Nanobody substitutions against an HTH cro/C1-type domain-containing protein

The target was an HTH cro/C1-type domain-containing protein, possibly a single domain of it.

Target sequence: MSILKTKIHELRRERNMKQEELAKLVGVRRETIGHLENERYNPSLKLAMDIAKVFGKSVEEVFEFIDDEEE

Starting nanobody, numbered sequentially along the chain: QVQLVESGGGSVQAGGSLRLSCAASGNTSTIRDMGWFRQGPGKEREGVASINVASGITYYTDSVKGRFTISQDNAKNTIYLQMNSLKPEDTAMYFCAGLANVRTRSGEERLKLYWGRGTQVTVSS

The predicted pose of the binder on its target:
Amino acid sequence: MSILKTKIHELRRERNMKQEELAKLVGVRRETIGHLENERYNPSLKLAMDIAKVFGKSVEEVFEFIDDEEE
Amino acid sequence: QVQLVESGGGSVQAGGSLRLSCAASGNTSTIRDMGWFRQGPGKEREGVASINVASGITYYTDSVKGRFTISQDNAKNTIYLQMNSLKPEDTAMYFCAGLANVRTRSGEERLKLYWGRGTQVTVSS
Repeated sequence: MSILKTKIHELRRERNMKQEELAKLVGVRRETIGHLENERYNPSLKLAMDIAKVFGKSVEEVFEFIDDEEE
Repeated sequence: QVQLVESGGGSVQAGGSLRLSCAASGNTSTIRDMGWFRQGPGKEREGVASINVASGITYYTDSVKGRFTISQDNAKNTIYLQMNSLKPEDTAMYFCAGLANVRTRSGEERLKLYWGRGTQVTVSS
């Protein structure tokens, strides 16, 4: 199970955008957006780029990738 | 760790072509996706193209569709961006990116986005 924190919920709500509307814009099911917002889904780079484009943000402004690796 | 090194940037006239390369080294087996981003003067970094390493499925932003082609050579851990019909608007620093699965000490699988240092592409009219 991977954990990816995102600002998707915040950004979507600021624009009064429903999960279904975002899903249509980026070509996925609404449930996929729900999983991303609940930190239960790791997107492809394509999906990350598409979502960032909708919000006019960089991918790192929308998704919290880790800063370091642990061994 | 993963290191990404871009090459192939330069100056060309509008209508010209360039081919960018990005060689990955280090723990490259962890990389799921690779792609190209660009940052023009006074603009935020934007996605240009990506490729899923396992499936070969590609993505392009609308402004480059039909002009740019991303490809990979898995034996060399390298991706390419063939840029044709270049326009002045394509002028930017181009960055290679790699999206990797990494495992934390607690055993969680997390995502890390690696960046290259960038290569400048300048298109004059």

All structures and binding outcomes below were computed predictions, not measurements.

Candidate 1. With Leu99→Tyr + Val102→Lys, both in CDR3, predicted affinity came out behind the starting template. Tyr99 kept leucine's contacts with target Leu45 and Phe65 and added a hydrogen bond to the Pro43 backbone. Lys102 traded packing on target Glu69 for a salt bridge with Glu71. Binder Tyr114 lost its hydrogen bond to target Glu69, so the new polar contacts may have come at the expense of existing ones.

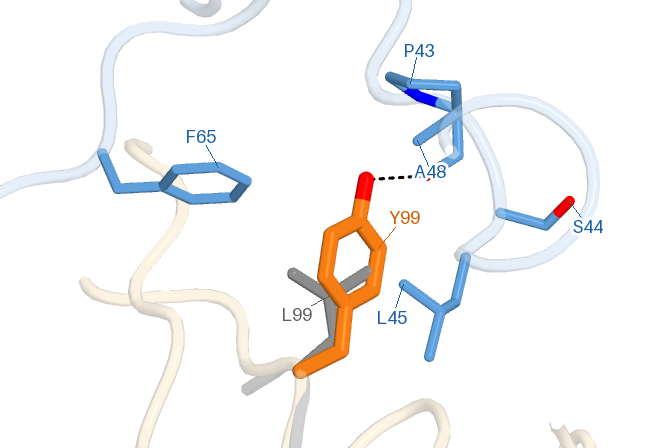
Leu99→Tyr, with the old side chain gray, the new one orange, and target Pro43, Leu45 and Phe65 blue. Throughout, dashed lines are the polar contacts of just the one model drawn; the text goes by what most predictions agree on, which may be fewer bonds.

Candidate 2. For Ser50→Thr + Leu113→Phe, predicted binding was far lower. In CDR2, Thr50 lay against target Leu45 and Met49 as serine had. In CDR3, Phe113 reached beyond target Phe65 to Leu45 and Val59, while binder Leu99 and Leu111 both lost Phe65. The larger ring may have crowded its neighbors off this hydrophobic patch.

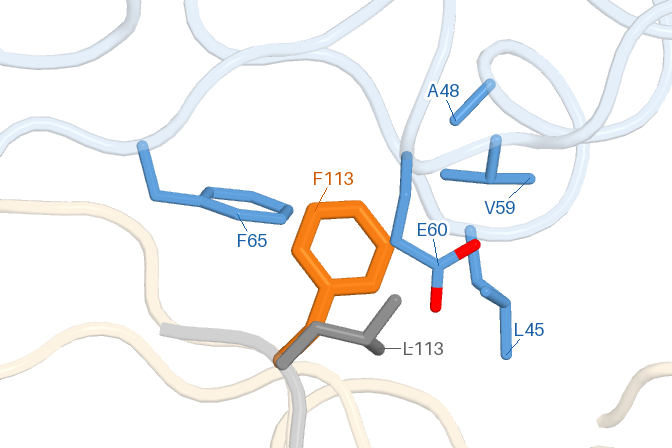
Leu113→Phe beside target Leu45, Val59 and Phe65.

Candidate 3. Following Asp33→Ser + Arg105→Tyr, modelled affinity decreased sharply. Asp33 in CDR1 had rested on target Leu45 and hydrogen-bonded to its backbone, whereas the shorter serine hardly reached it. Tyr105 in CDR3 only grazed the target's acidic tail, where arginine had packed against Glu70. Either loss could have been responsible.

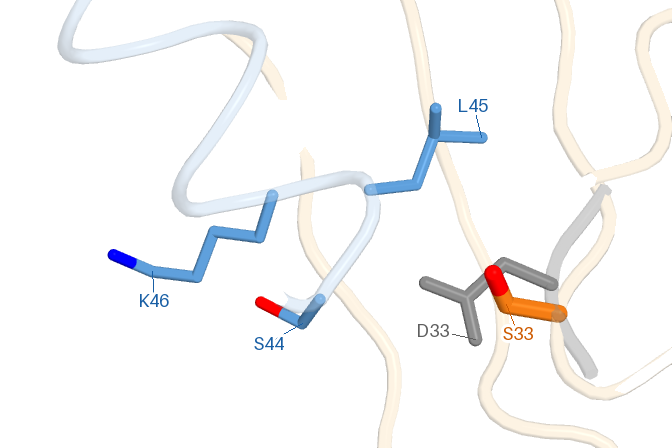
Asp33→Ser near target Ser44, Leu45 and Lys46.

Candidate 4. Arg110→Ser was predicted to be beneficial for binding, and this candidate became the template. Serine kept the CDR3 contact with target Ile66 and added a hydrogen bond to the Ile3 backbone. Binder Glu108 and Glu109 also engaged Ile3, the latter backbone to backbone. A small hydroxyl side chain probably let the loop settle against the target's N-terminus.

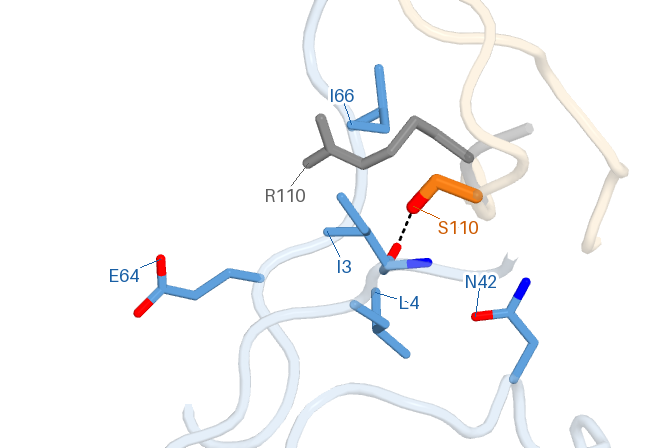
Arg110→Ser with target Ile3, Leu4 and Ile66.

Candidate 5. In the model, Arg32→Met + Leu99→Ile + Glu109→Asp + Ser110→Ile appeared to compromise binding severely. No reliable pose emerged, so new contacts could not be read. The substitutions removed side chains that had hydrogen-bonded to the target backbone, Arg32 (CDR1) at Asn42 and Ser110 at Ile3, and reshaped the residue lying on target Leu45 and Phe65. Their effects could not be separated.

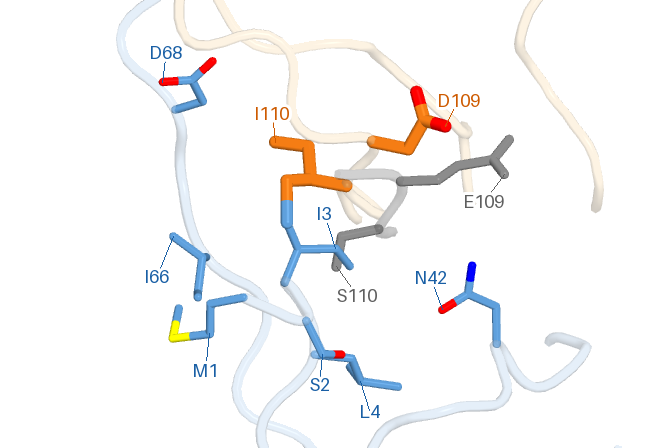
Ser110→Ile and Glu109→Asp near target Met1, Ile3 and Ile66.

Candidate 6. The predicted affinity of the Lys112→Arg variant came out even with the template, which was retained. This CDR3 residue still packed on target Ile66, and its backbone hydrogen-bond partner moved from Asp68 to Asp67. Either long, positive side chain seemed to suit the acidic tail.

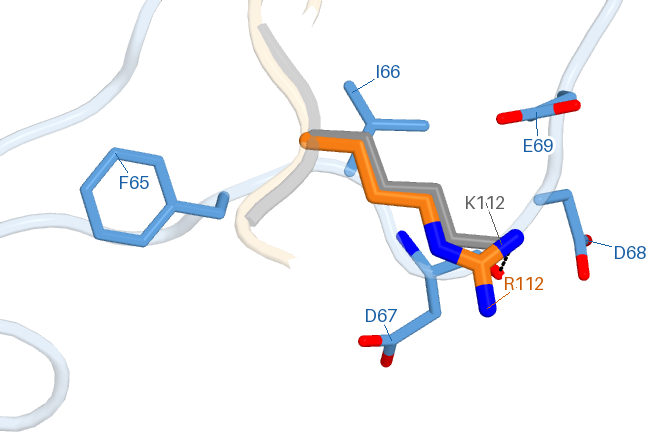
Lys112→Arg alongside target Ile66, Asp67 and Asp68.

Candidate 7. For Ser110→Tyr + Leu113→Tyr, computed binding was much lower. The model could not place the nanobody with confidence. Bulky rings had replaced both the serine bonded to target Ile3 and the leucine resting on Phe65, so crowding at either site was plausible.

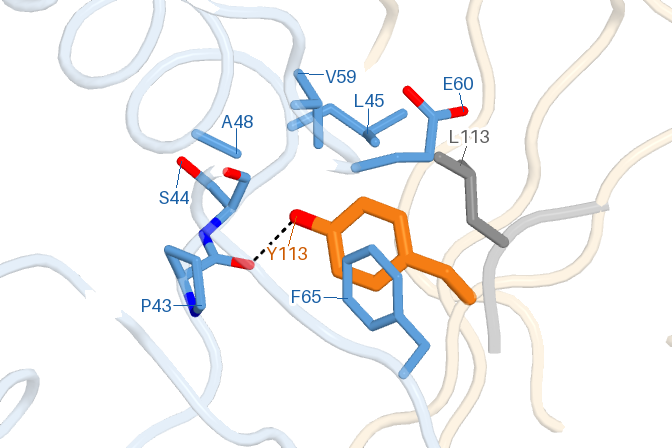
Leu113→Tyr with target Leu45, Val59 and Phe65.

Candidate 8. Following Glu108→Leu + Leu111→Thr in CDR3, predicted affinity was maintained, and the template stayed unchanged. Leu108 contacted target Ile3 as glutamate had. Thr111 kept the contact with target Phe65 and the backbone pairing with Ile66, exchanging packing on Asn42 and Pro43 for a hydrogen bond to Asn42 and contact with Leu4. These exchanges may have roughly balanced.

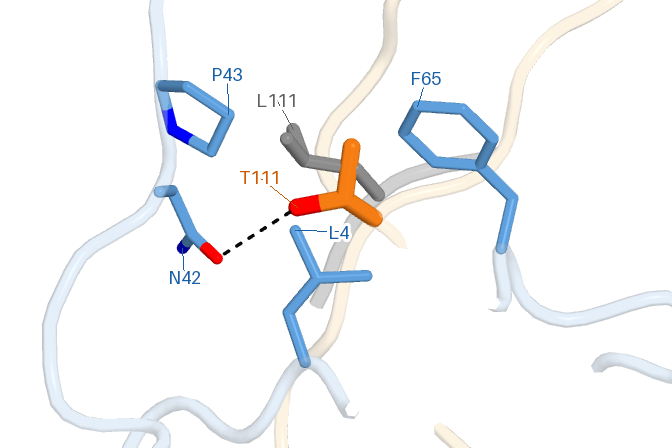
Leu111→Thr among target Leu4, Asn42, Pro43 and Phe65.

Candidate 9. Tyr59→His + Glu109→Thr + Leu111→Ala + Leu113→Phe was strongly detrimental to predicted binding. His59 in CDR2 kept the hydrogen bond to target Asp50 but lost tyrosine's packing on Met49 and Asp50. Thr109 preserved the backbone pairing with the target's N-terminus. Ala111 no longer reached target Pro43 or Phe65, and Phe113 again spread to Leu45 and Val59. Lost hydrophobic packing was a likely cause, though no substitution was isolated.

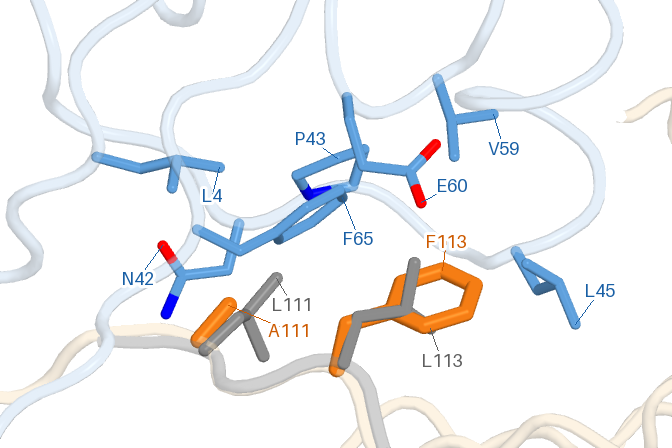
Leu111→Ala and Leu113→Phe near target Pro43, Leu45, Val59 and Phe65.

Candidate 10. Gly35→Asp appeared to compromise binding heavily in the prediction. The CDR1 glycine had only brushed target Leu45, yet the variant gave no dependable pose. Aspartate probably forced bulk and charge into a tight space beside a hydrophobic surface.

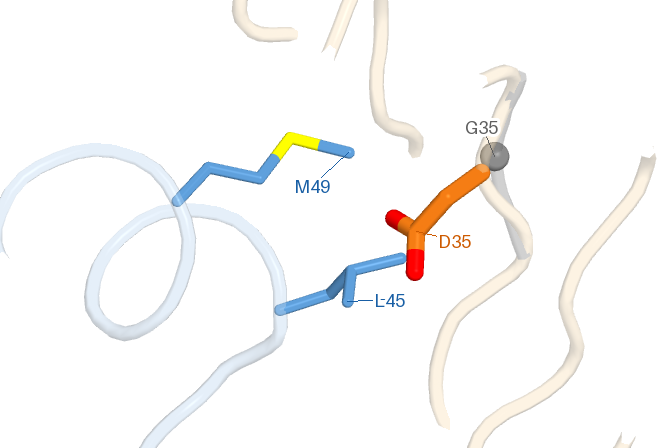
Gly35→Asp laid onto the template's pose, near target Leu45 and Met49.

Candidate 11. With Ser50→Arg + Tyr59→His + Glu108→Arg + Glu109→Asp, modelled affinity came out far behind the template. Arg50 formed a salt bridge with target Asp50 but sat close to the like-charged Lys46. His59 retained only its contact with Lys46. Arg108 shifted from target Ile3 to Met1, and Asp109 lost the backbone pairing with both. The salt bridge apparently could not offset these disruptions.

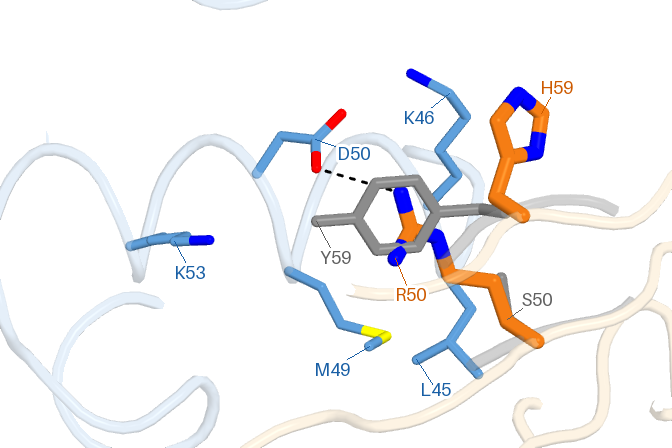
Ser50→Arg and Tyr59→His facing target Lys46, Met49 and Asp50.

Candidate 12. For Ser110→Val, predicted binding was far lower. Valine still touched target Ile66 but had no hydroxyl to bond with the Ile3 backbone, and binder Val102 lost its contact with Ile66. This single substitution suggested that small size alone was insufficient, with the missing hydroxyl or valine's branching to blame.

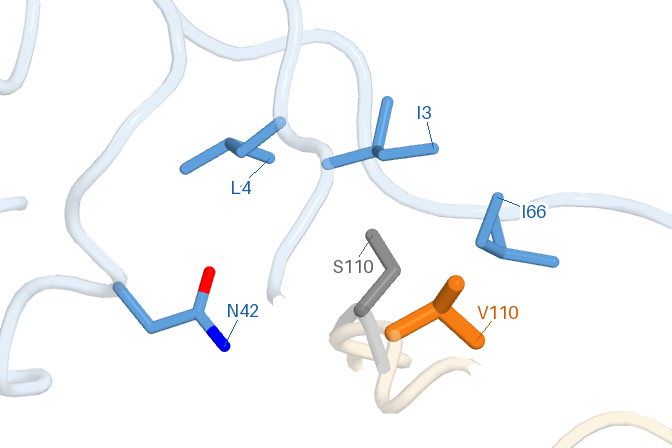
Ser110→Val with target Ile3 and Ile66.

Candidate 13. Following Arg32→Lys + Asn101→Leu + Glu109→Ser + Lys112→Arg, predicted affinity increased, and all four were carried into the template. Lys32 gave up the hydrogen bond to target Asn42, and Leu101 in CDR3, previously without a steady contact, only skimmed that residue. Ser109 kept the backbone pairing with target Met1 and Ile3, while Arg112 formed a salt bridge with Asp68. That bridge may have helped, but Lys112→Arg alone had been neutral, so the gain belonged to the combination.

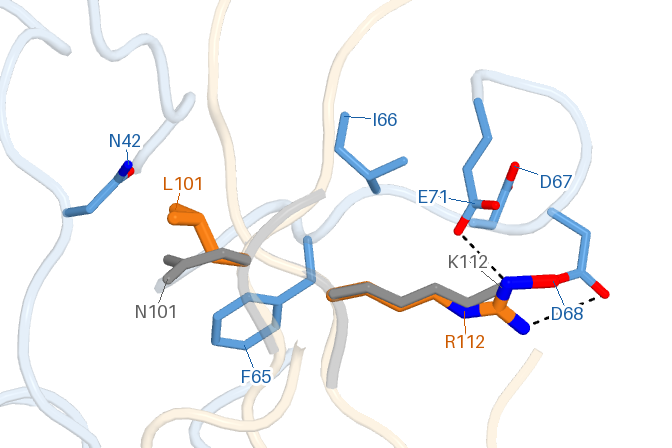
Lys112→Arg and Asn101→Leu near target Asn42, Ile66 and Asp68.

Candidate 14. Ile57→Ser + Ser109→Tyr was beneficial for modelled binding, and both joined the template. Position 57 in CDR2 made no steady target contact before or after. Tyr109 packed on target Ser2 and kept the backbone pairing with Ile3, though not with Met1. Elsewhere, binder Thr61 gained a hydrogen bond to target Lys53, and binder Arg103 a salt bridge with target Glu70. The ring offered the more direct explanation, but an indirect effect of Ser57 remained possible.

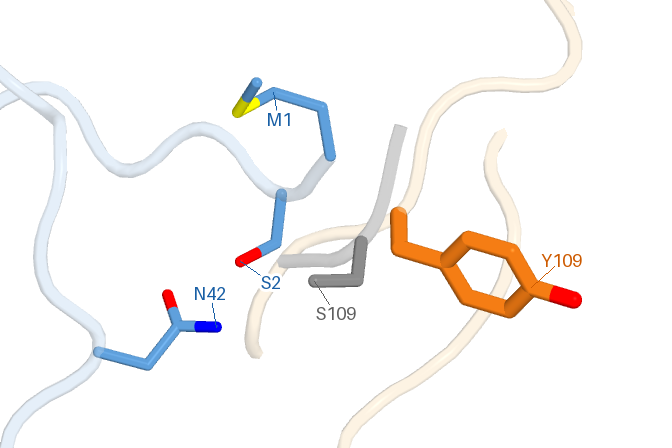
Ser109→Tyr beside target Met1, Ser2 and Asn42.

Candidate 15. In the model, Arg112→Asp appeared to compromise binding greatly. In this template, arginine had formed its salt bridge with target Glu69. Aspartate kept the Ile66 contact but put a negative charge near target Asp68 and Glu71, and binder Val102 and Arg103 lost contacts with the tail. Repulsion was the likely cause, consistent with both lysine and arginine having been tolerated.

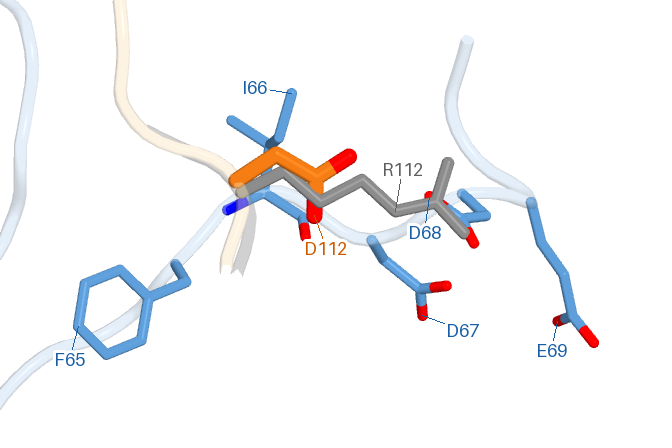
Arg112→Asp next to target Asp67, Asp68 and Glu69.

Candidate 16. With Ser50→Thr + Tyr59→Trp + Glu108→Tyr + Leu113→Ile, predicted affinity came out far behind the template. The pose shifted. Thr50 and Trp59 both lost target Met49, and Trp59 also lost the hydrogen bond to Asp50. Ile113 left target Phe65 for Leu45, Met49 and Val59. Tyr108 packed on target Ile3 and Ile66, where glutamate had made only slight contact with Ile3, but this apparently did not compensate.

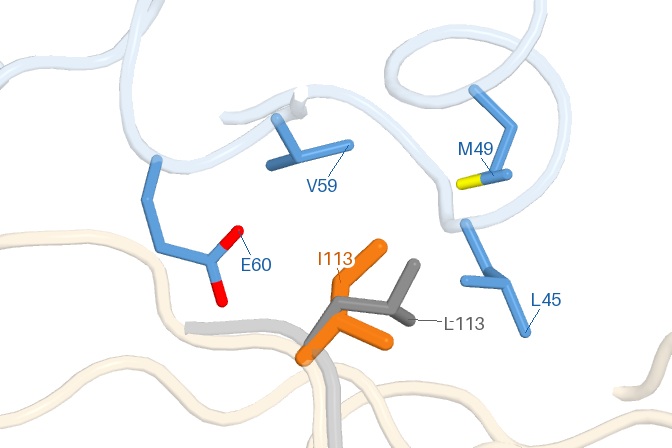
Leu113→Ile with the old binder laid onto the new pose, near target Leu45, Met49 and Val59.

The best design was candidate 14, with a confidently modelled interface and far better predicted binding than the start. It carried Arg32→Lys + Ile57→Ser + Asn101→Leu + Glu109→Tyr + Arg110→Ser + Lys112→Arg.

Final sequence: QVQLVESGGGSVQAGGSLRLSCAASGNTSTIKDMGWFRQGPGKEREGVASINVASGSTYYTDSVKGRFTISQDNAKNTIYLQMNSLKPEDTAMYFCAGLALVRTRSGEYSLRLYWGRGTQVTVSS

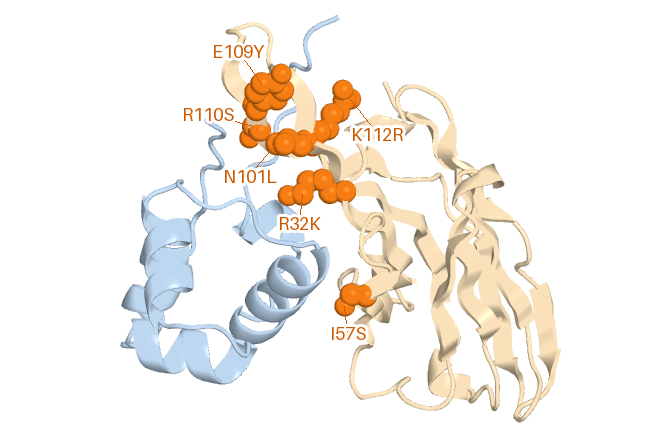
The whole final complex, with the target pale blue, the binder pale orange and side chains that differ from the start as orange spheres.

The predictions favored close, uncrowded packing on the target's hydrophobic patch of Leu45, Met49, Val59 and Phe65, supplied by binder Phe37, Ser50, Leu99, Leu111 and Leu113. Around it, binder Asp33, Tyr59 and Trp115 hydrogen-bonded to the target's Leu45 backbone, Asp50 and Glu60, respectively. Position 35 favored glycine over aspartate. Every candidate altering Ser50, Tyr59, Leu99 or Leu113 fared worse, although always with other substitutions present.

Along CDR3, the predictions favored serine at 110, bonded to the target's Ile3 backbone, and backbone pairing from 109 to target Ile3 and from 111 to target Ile66. Tyrosine suited 109, and leucine or threonine suited 111. The target's acidic tail favored lysine or arginine at 112, supported by binder Arg103 and Arg105. The clearest things to avoid were valine or bulky residues at 110, negative charge at 35 or 112, and new salt bridges that came at the cost of established packing and hydrogen bonds.